The target was the pEK499-p136 HEPN domain-containing protein from unclassified Mesotoga.

Target sequence: MEYRKFPIEFVERTKHLLECYEGDFEVTNLINCLLGLIILPFEFASSKHTRDFWNNMSLEEVKKRTKYELLTGSEDSIENAHDLVRLIRNAFAHASVKTTSIKGEIESVIILGRASRRSQRRLEIRLSIQGLKELALMIADYYLSQRS

Starting minibinder: MREYFKIIFDPNENPNDEVFQQQRDLLEFLKEILRRARKRGKNKELVDRLEKALQRMEAAVSDGRDPSEEIMEFLSALDLLDDED

All structures and outcomes described here were predicted computationally and have not been tested experimentally.

The first variant combined p.Leu26Glu, p.Leu78Lys and p.Glu84Pro, and predicted binding was far weaker than for the starting baseline. Leu26 had rested against target Phe10, and Leu78 against target Ile39, Phe42 and Arg89. No reliable pose emerged, but placing charges on these largely nonpolar patches, and proline in a helix, was plausibly costly.

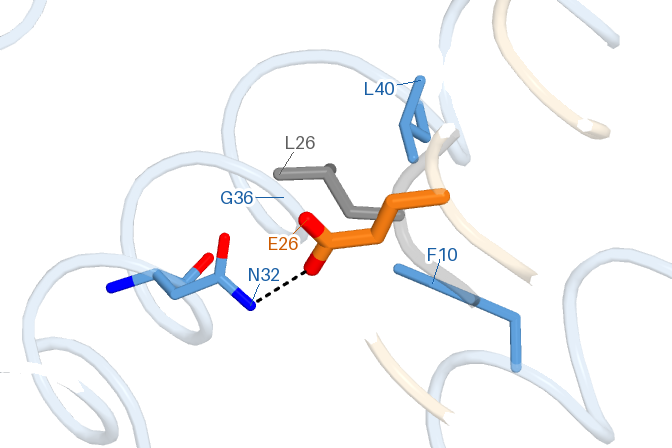
Binder p.Leu26Glu is shown near target Phe10 and Leu40, with the old side chain gray, the new one orange and target residues blue. In every panel, a dashed line is a polar contact in that particular model; the text counts only contacts that most of the models share.

With p.Phe5Leu and p.Phe29Ile, predicted affinity increased, and this variant became the baseline. Leu5 preserved a loop contact with target Phe92. In binder helix 2, Ile29 kept target Phe6, Phe10 and Leu40 while exchanging Pro7 for Ile39, suggesting that a branched aliphatic group suited this hydrophobic patch.

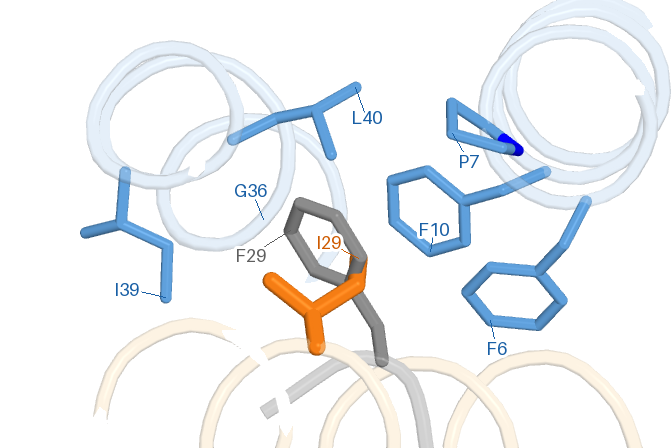
Binder p.Phe29Ile is shown among target Phe6, Phe10, Ile39 and Leu40.

The edits p.Lys6Arg, p.Asn16His and p.Glu32Ala left computed binding essentially unchanged and were not retained. His16 still met target Tyr21, whereas Arg6 lost a backbone hydrogen bond to target Asn32 and Ala32 lost contact with target Tyr3. Those interactions appeared dispensable.

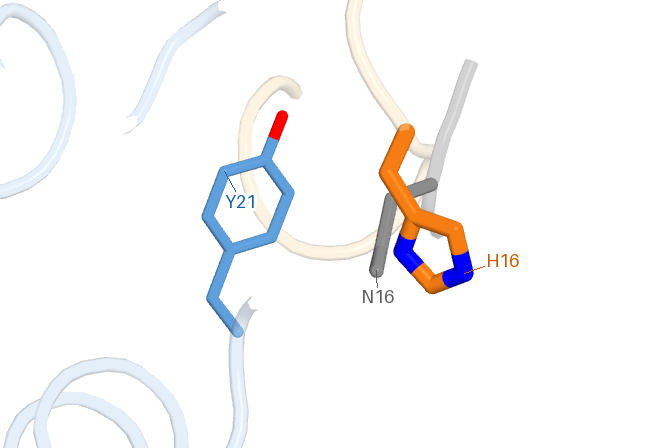
Binder p.Asn16His is shown beside target Tyr21.

A variant carrying p.Glu18Asp, p.Ile33Val, p.Ile71Glu and p.Asp85Asn was strongly disfavored by the calculation. Ile33 had touched target Ile39, Phe42 and Glu43; in a shifted pose, the smaller valine met target Phe44 instead. Asp18 lost a hydrogen bond to target His16, and Glu71 brought charge near target Leu35. Any of these changes could have contributed.

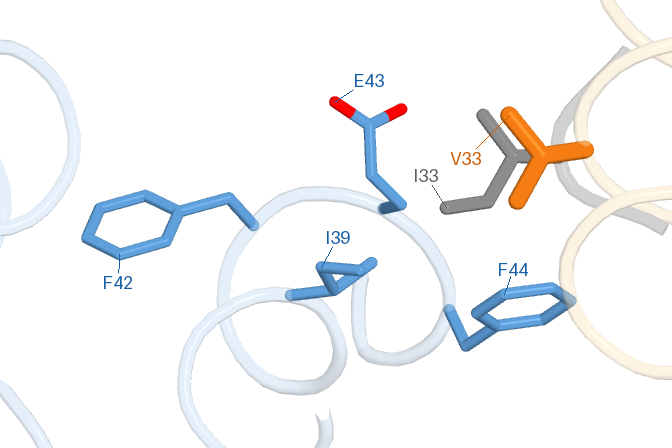
Binder p.Ile33Val appears with target Ile39, Phe42, Glu43 and Phe44.

After p.Glu18Lys, p.Ile29Val and p.Leu75Val, computed binding went down. Lys18 also lacked the hydrogen bond to target His16. Val29 kept the same partners, perhaps filling the space less well, while Val75 in helix 4 exchanged target Phe92 for Arg89.

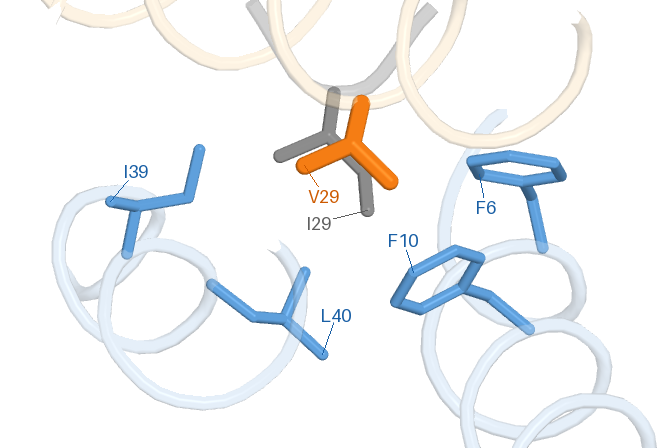
Binder p.Ile29Val appears with target Phe6, Phe10, Ile39 and Leu40.

Together, p.Asp25Trp, p.Glu28Asp and p.Ile33Leu were predicted to impair binding. Trp25 lay against target Arg13 but could not reproduce the aspartate's salt bridge. The shorter Asp28 no longer reached target Phe6, Leu33 lost target Ile39, and the pose moved.

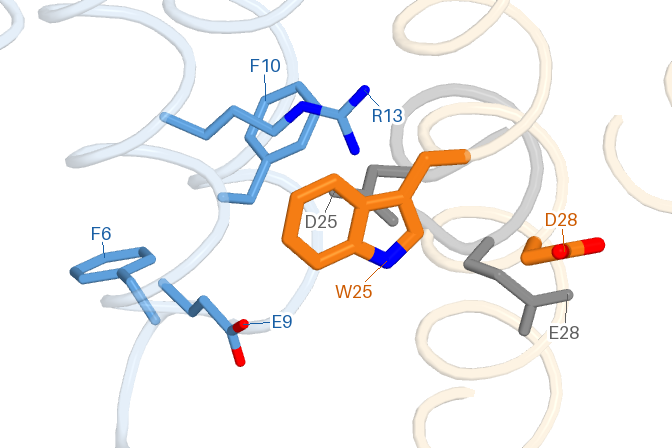
Binder p.Asp25Trp and p.Glu28Asp are shown with target Phe6, Glu9, Phe10 and Arg13.

The combination of p.Ile7Asp, p.Gln22Phe, p.Asp66Asn and p.Asp79Val was predicted to improve binding and became the baseline. Gln22 had touched target Phe10 and Leu17; in an altered pose, phenylalanine also reached target Thr14, Asn32 and Cys33, probably filling that pocket better. Asn66 gained a hydrogen bond to target Asn32. Val79 gave up a salt bridge to target Arg89 and a hydrogen bond to Asn90, resting instead against target Arg89 and Ala93. The individual contributions could not be separated.

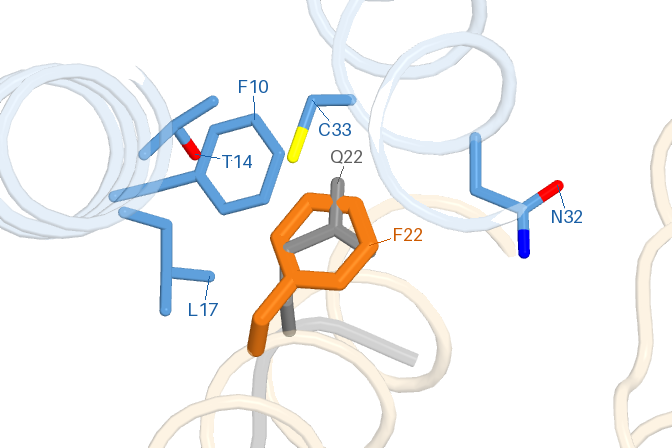
Binder p.Gln22Phe is shown among target Phe10, Thr14, Leu17, Asn32 and Cys33.

With p.Pro11Met, p.Glu73Asp and p.Asp82Glu, computed binding went up, and all three edits entered the baseline. Glu82 in helix 4 stayed against target Phe42 and formed a salt bridge with target Arg89, plausibly helped by its extra length. Met11 only grazed target Thr28, and position 73 remained without a lasting contact.

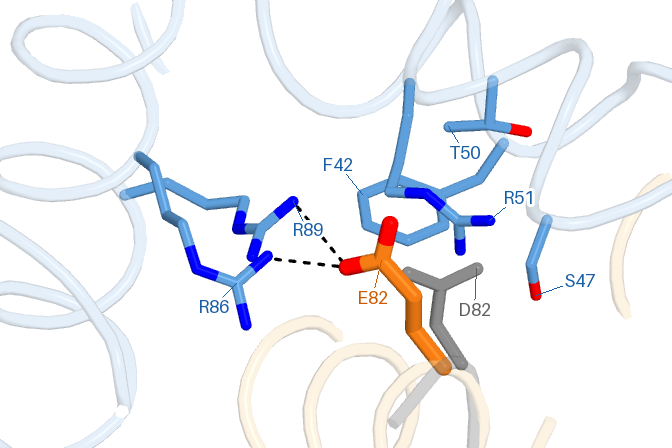
Binder p.Asp82Glu appears with target Phe42, Ser47 and Arg89.

When p.Asp7Leu and p.Arg36Ile were introduced, predicted affinity decreased sharply. Leu7 kept target Ile106 and added a backbone hydrogen bond to target Thr28. Isoleucine, however, could not replace the hydrogen bond from binder Arg36 to the backbone of target Glu43, which seemed the likelier cost.

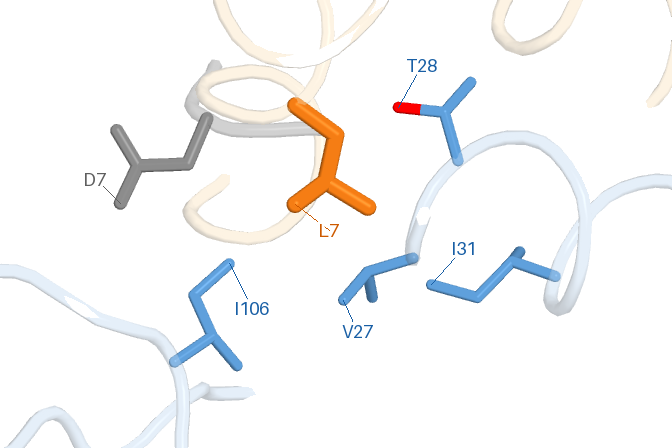
Binder p.Asp7Leu is shown near target Thr28 and Ile106, with the old binder laid onto the new pose.

The pair p.Phe9Glu and p.Gln21Glu was disfavored by the calculation. Neither position touched the target consistently before or after, so their own contacts did not explain the result. Elsewhere, binder Leu5 and Ile8 lost target Val97 and Ile31, respectively.

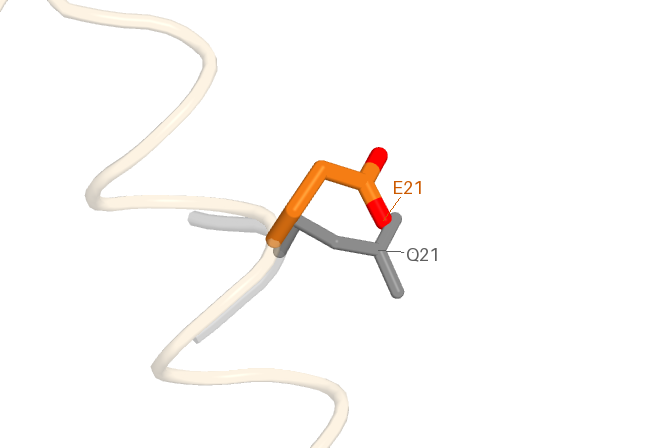
Binder p.Gln21Glu is shown with no target residue close enough to draw.

For p.Asp25Met with p.Ile29Val, predicted binding was much weaker. Met25 kept its neighbors but forfeited the salt bridge to target Arg13, while Val29 lost target Pro7 and Leu40. As in earlier variants, charge at 25 and sufficient bulk at 29 both appeared useful.

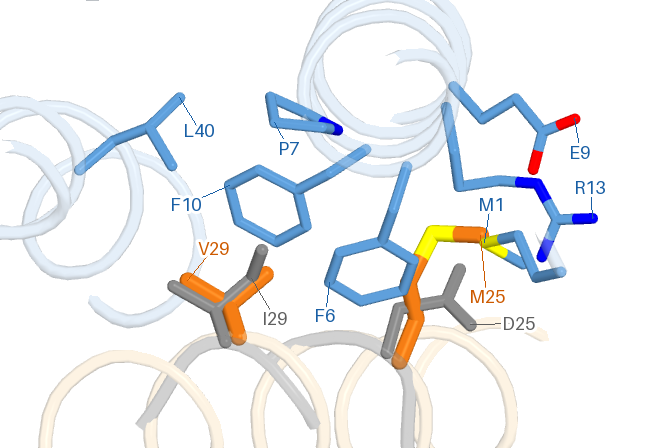
Binder p.Ile29Val and p.Asp25Met appear with target Phe6, Pro7, Phe10, Arg13 and Leu40.

The edits p.Ile8Val, p.Val19Met, p.Glu32Pro and p.Arg36Phe were predicted to impair binding severely. Val8 exchanged target Ile31 and Thr99 for Val27 and Ile106, Met19 lost target Leu17, and Phe36 lacked the hydrogen bond to the backbone of target Glu43. Proline may also have distorted binder helix 2.

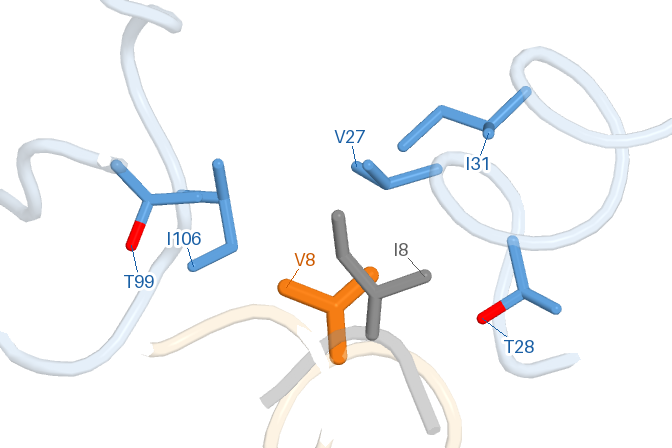
Binder p.Ile8Val is shown among target Val27, Thr28, Ile31, Thr99 and Ile106.

Following p.Phe22Leu and p.Val79Trp, computed binding went down steeply. Leu22 kept target Phe10 but lost Thr14, Leu17, Asn32 and Cys33, consistent with a vacated pocket. The bulky Trp79 left target Ala93 and hydrogen-bonded to target Asn90. Either edit might have driven the accompanying change of pose.

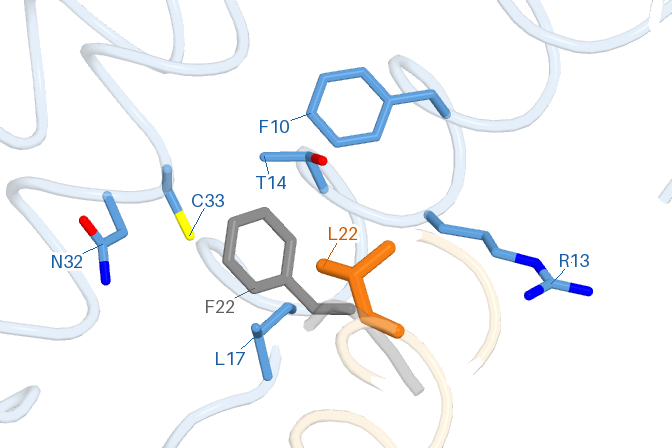
Binder p.Phe22Leu appears with target Phe10, Arg13, Thr14 and Leu17.

With p.Phe22Tyr and p.Asp85Glu, predicted affinity decreased. Tyr22 retained the ring's contacts and added a hydrogen bond to the backbone of target Asn32, while the terminal Glu85 lost a hydrogen bond to target Ser47. That loss, or the cost of removing water from the tyrosine hydroxyl, may have outweighed the new bond.

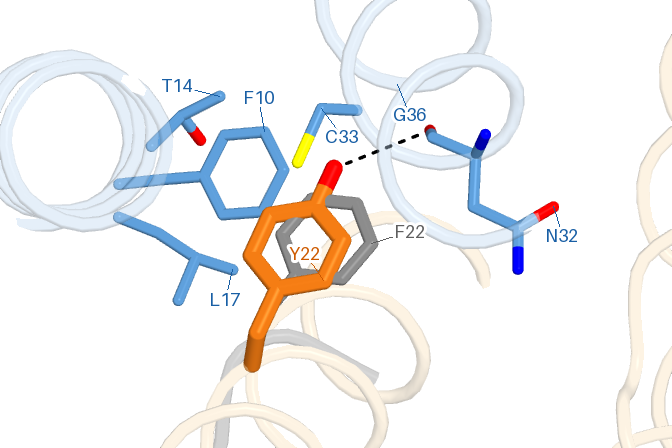
Binder p.Phe22Tyr is shown with target Phe10, Leu17, Asn32 and Gly36.

A variant with p.Pro15Glu, p.Glu32Ser and p.Lys44Pro had about the same predicted affinity, and the baseline stood. Ser32 traded contact with target Tyr3 for a hydrogen bond to target Glu43. The other edited positions had little or no contact with the target.

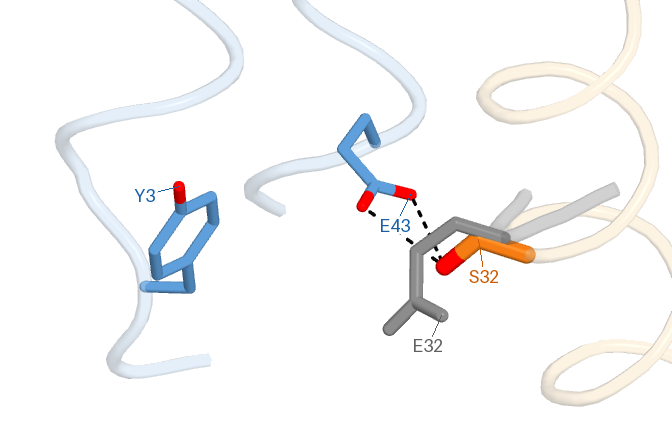
Binder p.Glu32Ser appears with target Tyr3 and Glu43.

Combining p.Asn16Lys, p.Val19Phe, p.Glu28Ile and p.Leu78Trp weakened predicted binding. Phe19 added target Phe25 and Cys33, and Trp78 added target Ile39 and Arg89, while Ile28 stayed on target Phe6 and Lys16 had no stable partner. Binder Glu82 lost target Phe42, possibly through crowding, but the contacts offered no clear explanation.

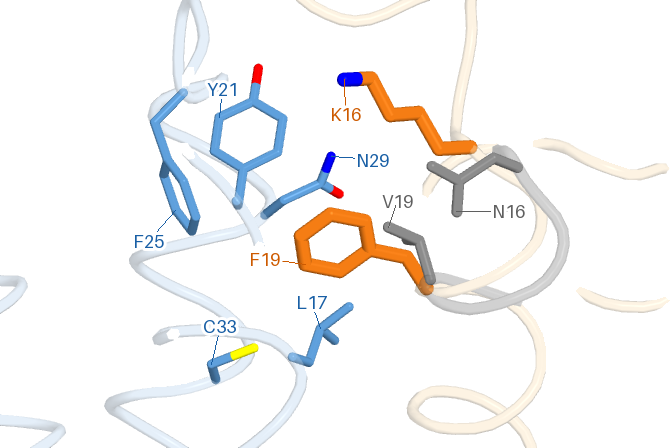
Binder p.Val19Phe and p.Asn16Lys are shown with target Leu17, Tyr21, Phe25 and Asn29.

The edits p.Leu26Tyr and p.Met72Leu were disfavored by the calculation. Tyr26 gained hydrogen bonds to the backbone of target Asn32 and Gly36, but the binder moved, perhaps to accommodate the larger ring. Leu72 lacked the methionine's contacts with target Phe92 and Ala95.

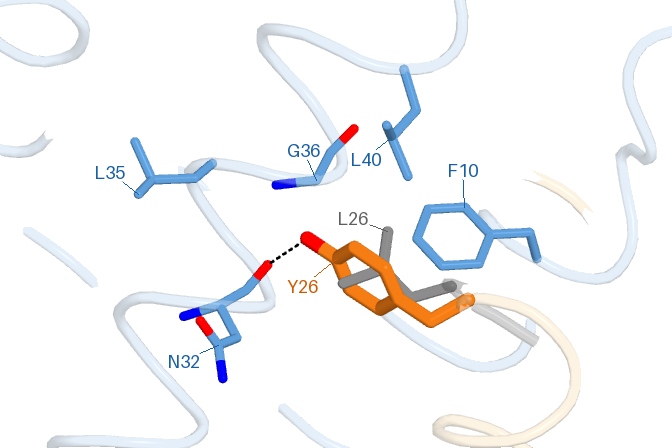
Binder p.Leu26Tyr appears with target Phe10, Asn32, Gly36 and Leu40.

The best design therefore carried p.Phe5Leu, p.Ile7Asp, p.Pro11Met, p.Gln22Phe, p.Phe29Ile, p.Asp66Asn, p.Glu73Asp, p.Asp79Val and p.Asp82Glu. Its interface was modelled with confidence, and its predicted binding was far stronger than that of the starting design.

Final sequence: MREYLKDIFDMNENPNDEVFQFQRDLLEILKEILRRARKRGKNKELVDRLEKALQRMEAAVSDGRNPSEEIMDFLSALVLLEDED

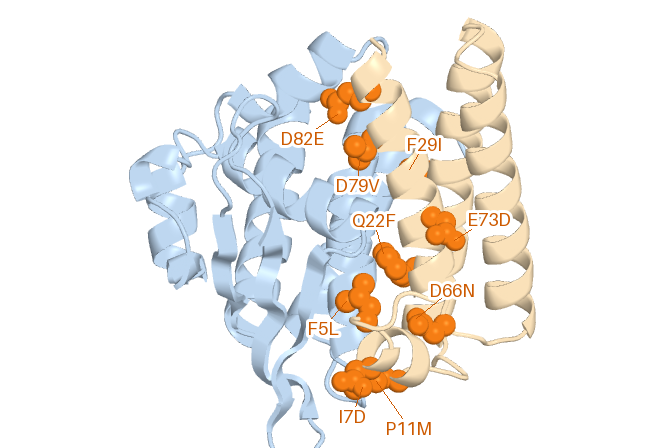
The final complex is shown with the target pale blue, the binder pale orange and side chains that differ from the start as orange spheres.

Because edits always came in groups, preferences at single positions remained inferences. Along binder helix 2, the predictions favored a closely fitted hydrophobic face: Phe22 between target Phe10, Leu17 and Cys33, Leu26 against target Gly36, Ile29 against target Phe6 and Leu40, and Ile33 against target Phe42. Polar anchors accompanied it, with Asp25 pairing with target Arg13 and Arg36 bonding to the backbone of target Glu43. On helix 4, the favored design presented nonpolar Met72, Leu75, Leu78 and Val79, plus an acid at 82 that reached target Arg89. Binder Ile8 and Asn66 added packing and hydrogen bonding around target Thr28 and Asn32, while binder position 32 tolerated alanine or serine.

The predictions disfavored variants that put charge on the nonpolar faces, removed the polar anchors, shortened the interface isoleucines to valine, or placed larger aromatics at binder positions 19, 26, 78 or 79. Extra contacts or hydrogen bonds alone did not ensure stronger predicted binding.